Design review of a minibinder against a probable glycine cleavage system H protein

The surface that the binder covered on its target, a probable glycine cleavage system H protein, consisted of strands and adjoining loops with a helical stretch to one side. It presented valine and phenylalanine side chains among several acidic ones. The binder, a 73-residue miniprotein, laid two helices across it. Every structure and binding outcome described here was computed, and none was measured.

Target sequence: MKVEGYEVKEGFYYTATHEWASVEGAKIRIGLSDFAQKSLHEIVFVELPHKGAKVSQKNSIGTVESVKAVSEVFSPVSGEIIEVNEKLLDKPELINEKPYEEGWIAIIKADKIHADLKNLMNTENYMHHVKEEAKKH

Starting binder sequence: EDEEDELDEEFAELLEEFRREMQEALAEIEDEEDRKEALKEFRRAFRALYRRYRRRLRNRRRRRRRRRRRRRR

Folding the sequences together gives this model.
Amino acid sequence: MKVEGYEVKEGFYYTATHEWASVEGAKIRIGLSDFAQKSLHEIVFVELPHKGAKVSQKNSIGTVESVKAVSEVFSPVSGEIIEVNEKLLDKPELINEKPYEEGWIAIIKADKIHADLKNLMNTENYMHHVKEEAKKH
Amino acid sequence: EDEEDELDEEFAELLEEFRREMQEALAEIEDEEDRKEALKEFRRAFRALYRRYRRRLRNRRRRRRRRRRRRRR
């Protein structure tokens, strides 16, 4: 789906800071949205979270360096990091090229997935959020 | 811990300076192909800088453990 020229993935959940969460059974895959990667421009480095780290919803779990800025990656859910996308160490541009696919950042084993999802935007709510954010650019 | 905080601050300053140098260099490149090649070089340099920082952090932790063991004799 598209809004203001930005891709939005159906069936994903989103934070106000433009991280996405894909529910995959008991696991939550996360990354940066198309809006985020376009706003950042070319990404040059990703500081990944540590496998085994305990994280809380809305807390920073890593950073992304781009030609334009540095940005923190905030966790959409609380839980434990069980996987990280190590390909981003060599190919950080995957976030620009395939933000919803190969550009994923981490997988979290969620503690309270149902409660955390209530604090996230669904696709429709996030499309409205992108419209408002695009007016500020 | 204080020495690790100093390494973290030093690393943050290096990243900021490196990003500024990258922005200046990329602003002078008009050809898109040349710009893409420069980006590849900057990506490799960022990774190398991070690896050096992580190695320094590990070495600091190893020295700290050796110092504690010697003082307990």

A script chose the mutations. Each design was built on and compared with the template, meaning the best design so far, which at first was the starting binder. Mutations were carried forward only when a design became the new template.

M22W replaced Met22 on the binder's first helix, which rested against the target's Val44 and Val67. In predicted binding, this design fell far short of the template. It could not be placed on the target with confidence, so the tryptophan's contacts were unknown. A rigid indole was probably too bulky for a space that flexible methionine had fitted.

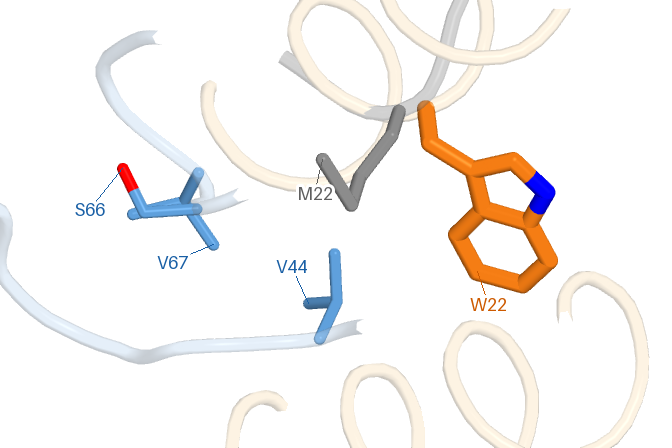
M22W overlaid on the template's pose near the target's Val44, Ser66 and Val67, with the old side chain gray, the new one orange and target residues blue. Throughout, dashed lines are the polar contacts of just the one model drawn; the description keeps to bonds found in a majority of the models.

E24A shortened Glu24, a first-helix residue with no lasting target contact. The mutation left the binder's modelled hold about as it was, and the template stayed. Alanine made no steady contact either, which suggested that this position lay outside the interface.

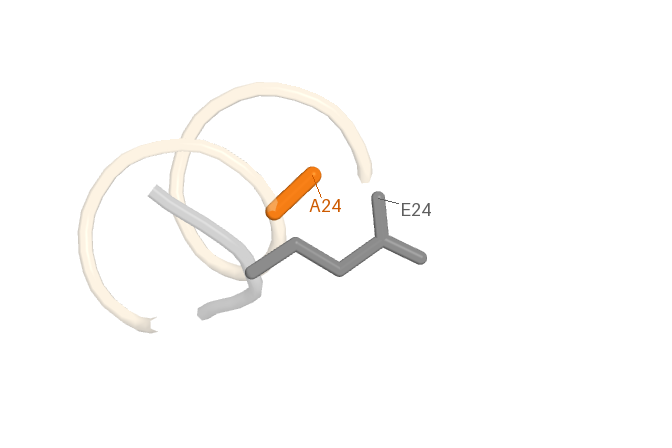
E24A, with no target residue near enough to be drawn.

L26G removed the side chain of Leu26, which lay on the first helix against the target's Val67. The mutation was predicted to make a far looser binder. No reliable pose emerged. Glycine offers no side chain to cover a valine and also tends to destabilize helices, and either effect could have contributed.

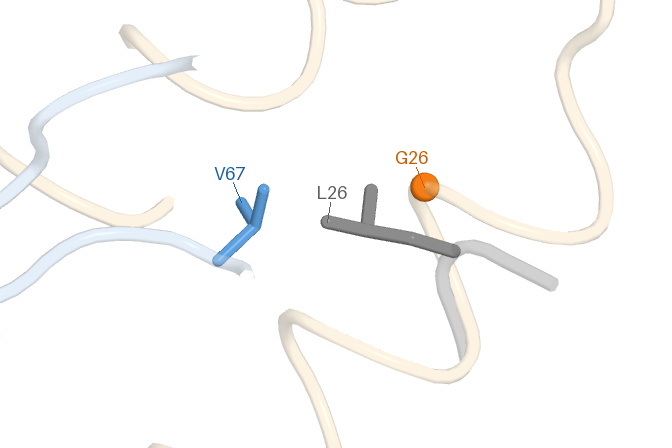
L26G beside the target's Val67.

R19H+M22Q+Y50F+R54K altered both helices. On the first, Arg19 formed a salt bridge with the target's Glu65 and touched its Ala69, while Met22 covered the target valines. On the second, Tyr50 lay against the target's Phe45 and Glu47, and Arg54 grazed its His50. What followed for predicted binding was severe impairment, with no dependable placement. Losing the salt bridge and putting a polar amide against the valines were plausible causes, but the mutations could not be judged separately.

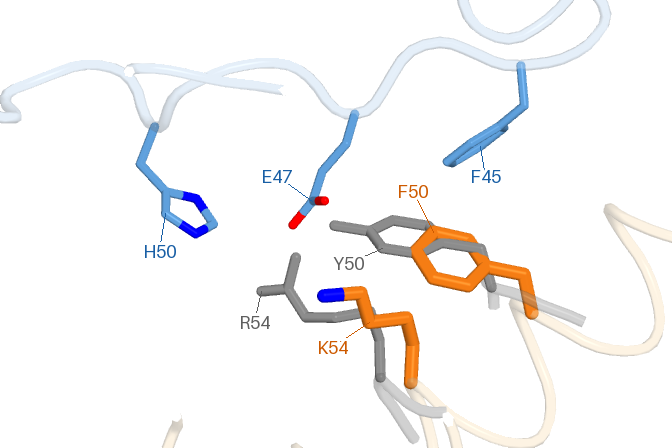
Y50F and R54K overlaid on the template's pose, with the target's Phe45, Glu47 and His50.

M22I put another hydrophobic residue in place of the methionine that met the target's Val44 and Val67. The computed outcome was a less stable complex. The binder's position was uncertain, though the penalty was smaller than with tryptophan. Isoleucine branches close to the backbone and may have lacked methionine's reach, so hydrophobicity alone seemed insufficient.

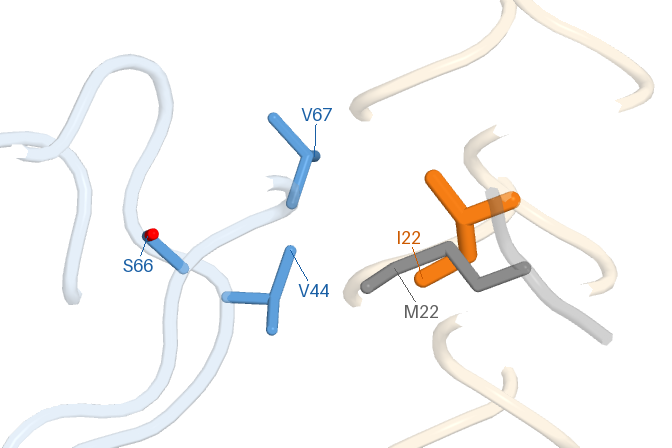
M22I beside the target's Val44, Ser66 and Val67.

L15M+I29V+R35D+R54M changed Leu15 and Arg54, which only brushed the target's Glu65 and His50 respectively, and Ile29, a loop residue with no steady contact. It also replaced Arg35 on the second helix, the salt-bridge partner of the target's Glu42. The predicted verdict was a greatly impaired binder, and its pose was unresolved. Aspartate at position 35 could have turned attraction into repulsion, although no design tested that alone.

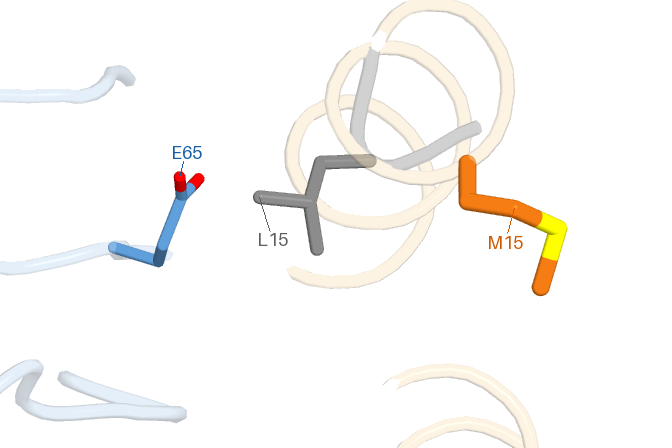
L15M overlaid on the template's pose, with the target's Glu65.

R43H replaced Arg43 on the second helix. This arginine hydrogen-bonded to the backbone of the target's Ile43, lay along its Val44, Pro92 and Glu93, and formed a salt bridge with that glutamate. The design's predicted binding greatly underperformed the template's. No trustworthy complex was obtained. Histidine, shorter and mostly neutral, probably could not span the same backbone and acidic groups.

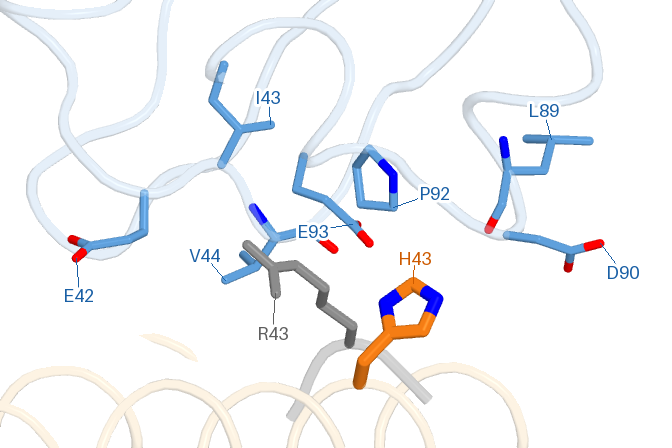
R43H overlaid on the template's pose, with target residues including Ile43, Val44, Pro92 and Glu93.

M22K introduced a charge where the binder's Met22 touched the target's Val44 and Val67. It left the modelled hold looser than the template's, without a well-defined pose. Lysine is long and flexible like methionine, but its charged tip would be costly to bury against valines. Taken together, the substitutions here suggested that both shape and nonpolar character mattered.

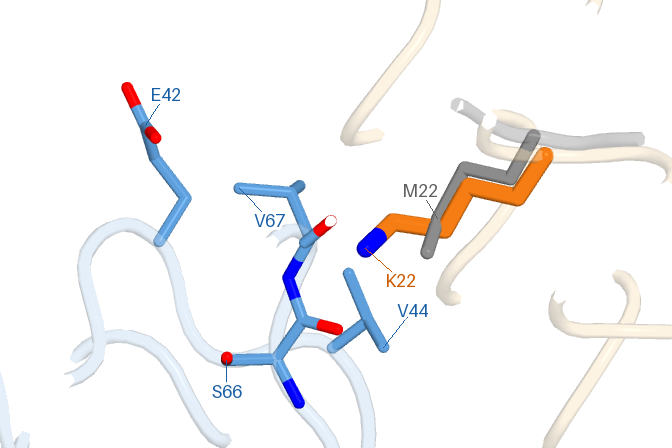
M22K overlaid on the template's pose, with the target's Glu42, Val44, Ser66 and Val67.

L39I exchanged Leu39, which sat on the second helix against the target's Glu42, for its isomer. The mutation was predicted to make a far tighter binder, and this design became the template. Ile39 kept the contact with Glu42 and also reached the target's Val67. Elsewhere, the binder's Phe11 and Leu15 settled against the target's Phe45, and the binder's Arg47 added close packing with the target's Asp90. Moving the branch nearer the backbone probably improved the local fit and let both helices sit a little differently.

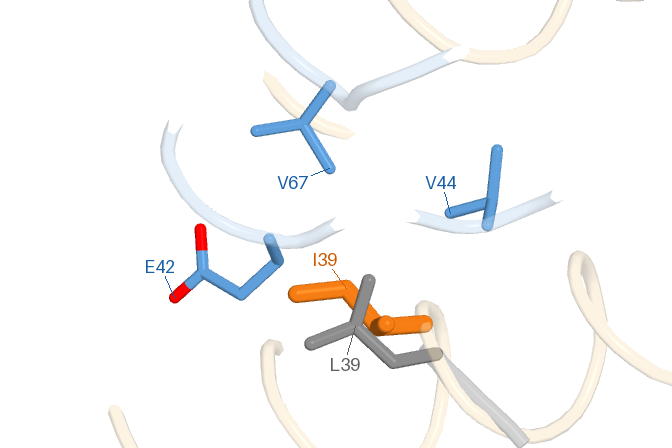
L39I beside the target's Glu42, Val44 and Val67.

Y50M removed the ring of the binder's Tyr50, which in the new template rested on the target's Phe45 and Leu89. A large impairment of predicted binding followed. The binder could not be positioned reliably. A flexible methionine was probably a poor substitute for a broad aromatic face against these hydrophobic residues.

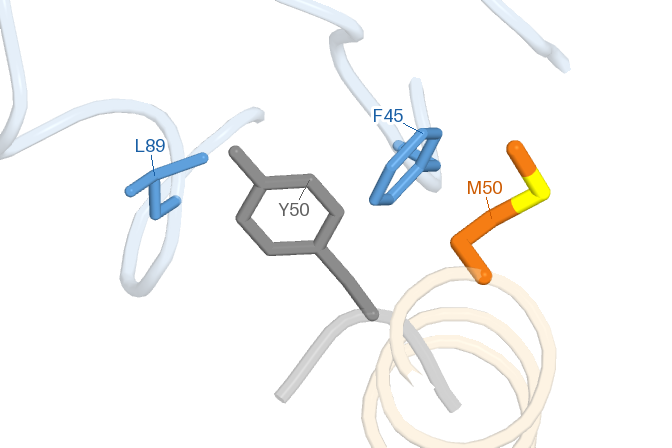
Y50M beside the target's Phe45 and Leu89.

F42Y added a hydroxyl to the binder's Phe42, a second-helix residue with no persistent target contact. The computed stability of the complex was essentially unchanged, and the mutation was not kept. Tyrosine did not engage the target either, so the hydroxyl apparently had no partner there.

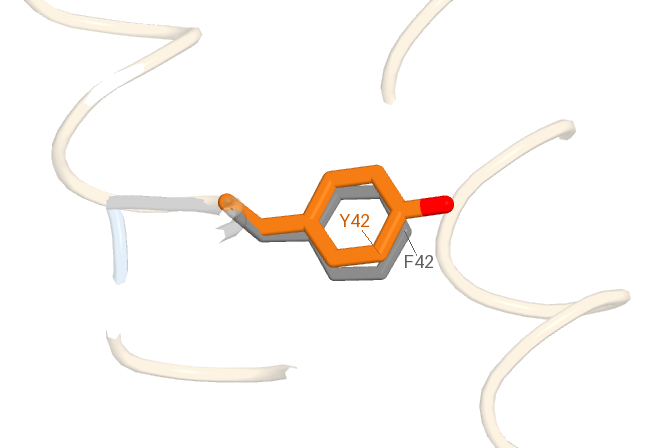
F42Y, with no target residue close enough to appear.

Y50H put a smaller, more polar ring where the binder's Tyr50 met the target's Phe45 and Leu89. The verdict from the prediction was a much poorer binder. His50 still touched Phe45 and gained a hydrogen bond to the target's Glu65. However, the binder's Phe11 and Leu15 lost their packing against Phe45, and its Arg51 lost a salt bridge to the target's Asp90. The new bond apparently did not repay these losses, and tyrosine's larger ring may have helped seat the surrounding interface.

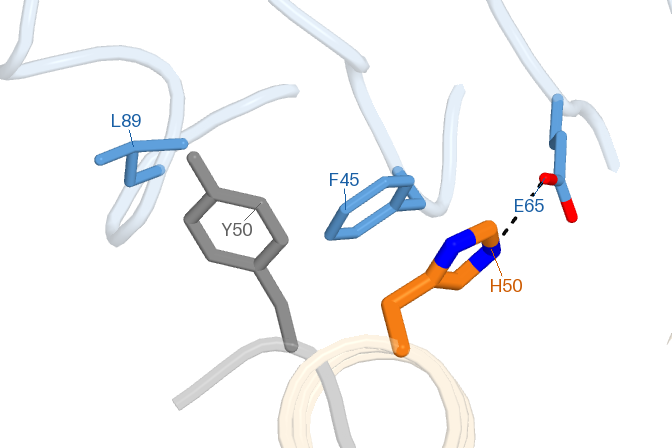
Y50H beside the target's Phe45, Glu65 and Leu89.

R19W+I39S+R43Q+R54L replaced Arg19, now paired with the target's Glu65 and touching its Val70, and Ile39, which met the target's Glu42 and Val67. It also replaced Arg43, with its backbone hydrogen bond and salt bridge, and Arg54, which skimmed the target's His50. Predicted binding fell far below the template's, and no credible pose was found. Several interactions were presumably lost together, along with positive charge suited to this acidic surface, so no single mutation could be blamed.

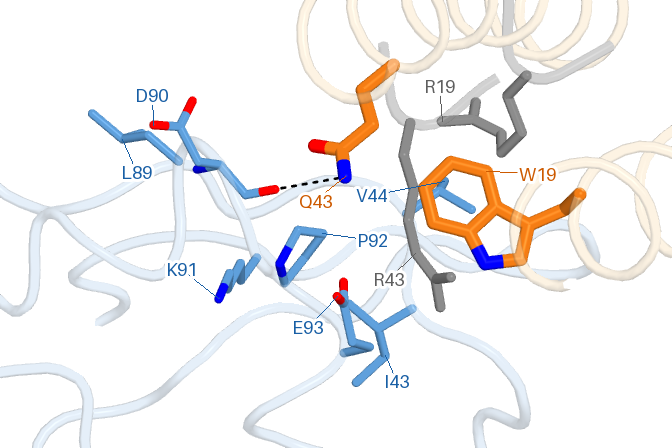
R43Q and R19W, with target residues including Ile43, Val44, Pro92 and Glu93.

R19Y changed only the first-helix arginine that reached the target's Glu65 and Val70. It left the expected hold far looser than the template's. The placement was too uncertain to assign contacts. Tyrosine can pack and donate a hydrogen bond, but it cannot form a salt bridge, which pointed to a need for arginine's charge or flexible reach.

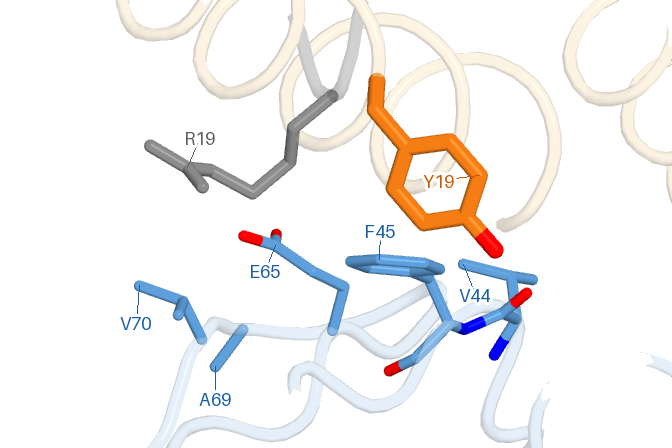
R19Y overlaid on the template's pose, with target residues including Glu65, Ala69 and Val70.

I39N put a polar residue of roughly similar size where the binder's Ile39 touched the target's Glu42 and Val67. The mutation was expected to make a much looser binder. No convincing pose emerged. An amide would cover valine poorly, and the earlier comparison with leucine suggested that this position preferred a particular hydrophobic shape as well.

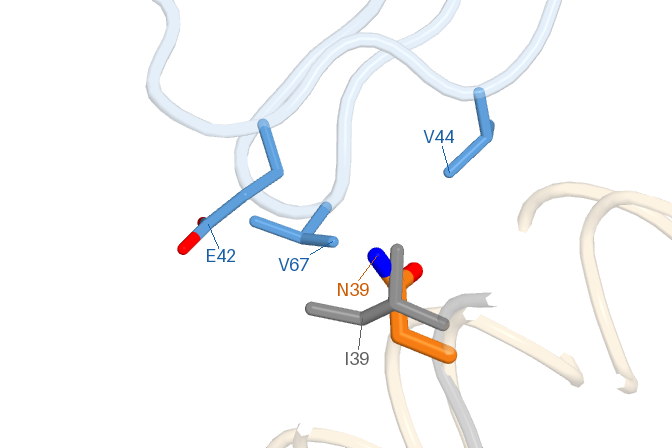
I39N overlaid on the template's pose, with the target's Glu42, Val44 and Val67.

Q23V replaced Gln23 on the first helix, which in this template hydrogen-bonded to the backbone of the target's Lys68. The consequence for predicted binding was a large impairment. Val23 made only glancing contact with the target's Val67. Its short, nonpolar side chain could not supply the hydrogen bond, which had probably tied the helix to this target loop.

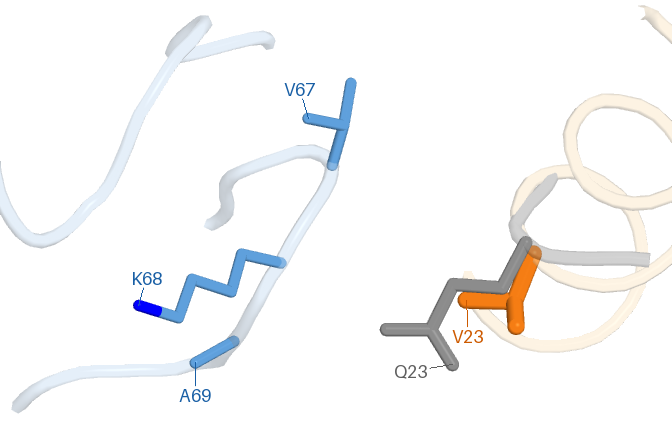
Q23V beside the target's Val67, Lys68 and Ala69.

L15K+L26Y+I39L+R43I changed Leu15 and Leu26, which lay on the target's Phe45 and Val67 respectively. It also returned Ile39, beside the target's Glu42 and Val67, to leucine and replaced Arg43, which bridged the target's Ile43 backbone and Glu93. The computed outcome was a strongly destabilized complex with no reliable geometry. Leucine at position 39 and the loss of Arg43 had each fared poorly before, but their shares here could not be separated from those of the other mutations.

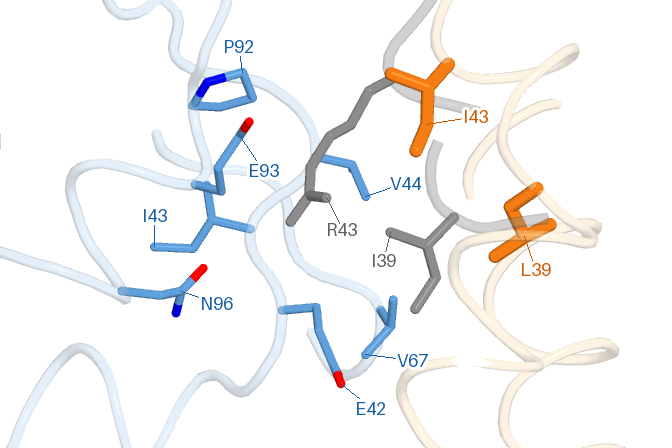
R43I and I39L overlaid on the template's pose, with target residues including Glu42, Ile43, Val67 and Glu93.

E1S+D8R+E9A+F11Y altered the binder's N-terminal region. Glu1 at the tip and Asp8 and Glu9 in the first helix had no steady target contacts, while Phe11 lay against the target's Phe45. The predicted verdict was an improved binder, and it became the template. Arg8 formed a salt bridge with the target's Glu47, whereas Ser1 and Ala9 made no lasting contact and Tyr11 only brushed the target's Phe45 and Glu47. The binder's Phe46 gained contact with the target's Glu65, and the binder's Leu15 lost its packing against Phe45. The new salt bridge and the reduced negative charge plausibly suited this acidic surface, but none of these mutations was tested alone.

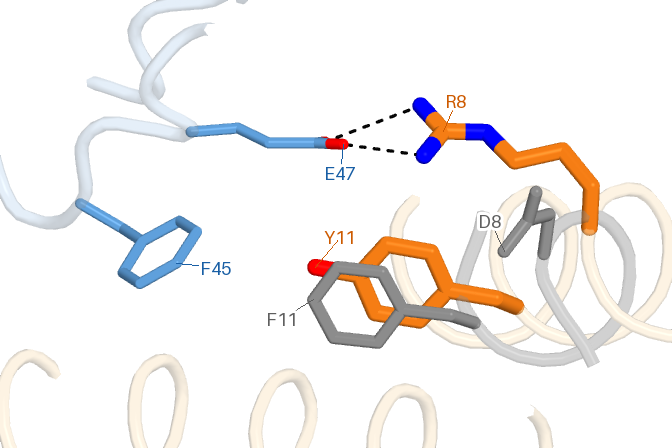
F11Y and D8R beside the target's Phe45 and Glu47.

That design, carrying E1S+D8R+E9A+F11Y+L39I, was the best overall. It was predicted to bind far better than the starting binder, and its interface was modelled with confidence.

Final binder sequence: SDEEDELRAEYAELLEEFRREMQEALAEIEDEEDRKEAIKEFRRAFRALYRRYRRRLRNRRRRRRRRRRRRRR

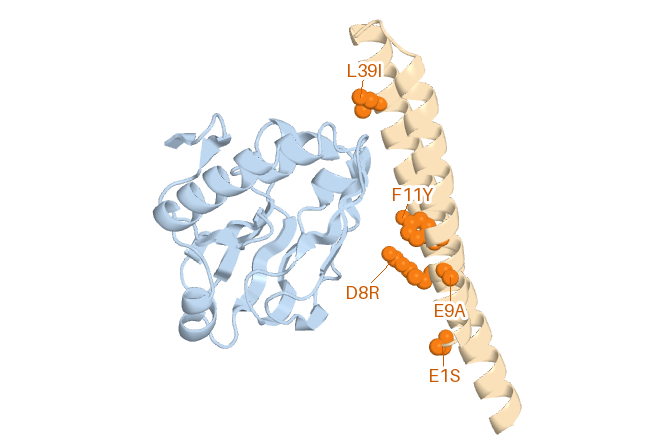
The whole final complex, with the target pale blue, the binder pale orange and side chains that differ from the start shown as orange spheres.

For this target, the predictions favored closely fitted hydrophobic side chains around its Val44 and Val67: flexible methionine at binder position 22, leucine at 26 and isoleucine at 39, the only gain traced to a single mutation. Over the target's Phe45 they favored tyrosine at position 50, alongside the binder's Phe46, which was never varied.

Around that core, they favored long polar side chains on the binder. Arg43 reached the target's Ile43 backbone and Glu93, Arg19 paired with its Glu65, and Gln23 bonded to its loop backbone. Further binder arginines met the acidic rim, Arg8 at the target's Glu47, Arg35 at its Glu42, and Arg47 and Arg51 at its Asp90, though their individual worth was not established. The binder's Glu32 remained near the like-charged target Glu42, a possible liability that went untested, while binder positions 24 and 42 tolerated the mutations tried. The predictions disfavored bulk, branching or charge at binder position 22, glycine at 26, a polar residue at 39, methionine or histidine at 50, and giving up the salt bridges or backbone hydrogen bonds made from positions 19, 23 and 43.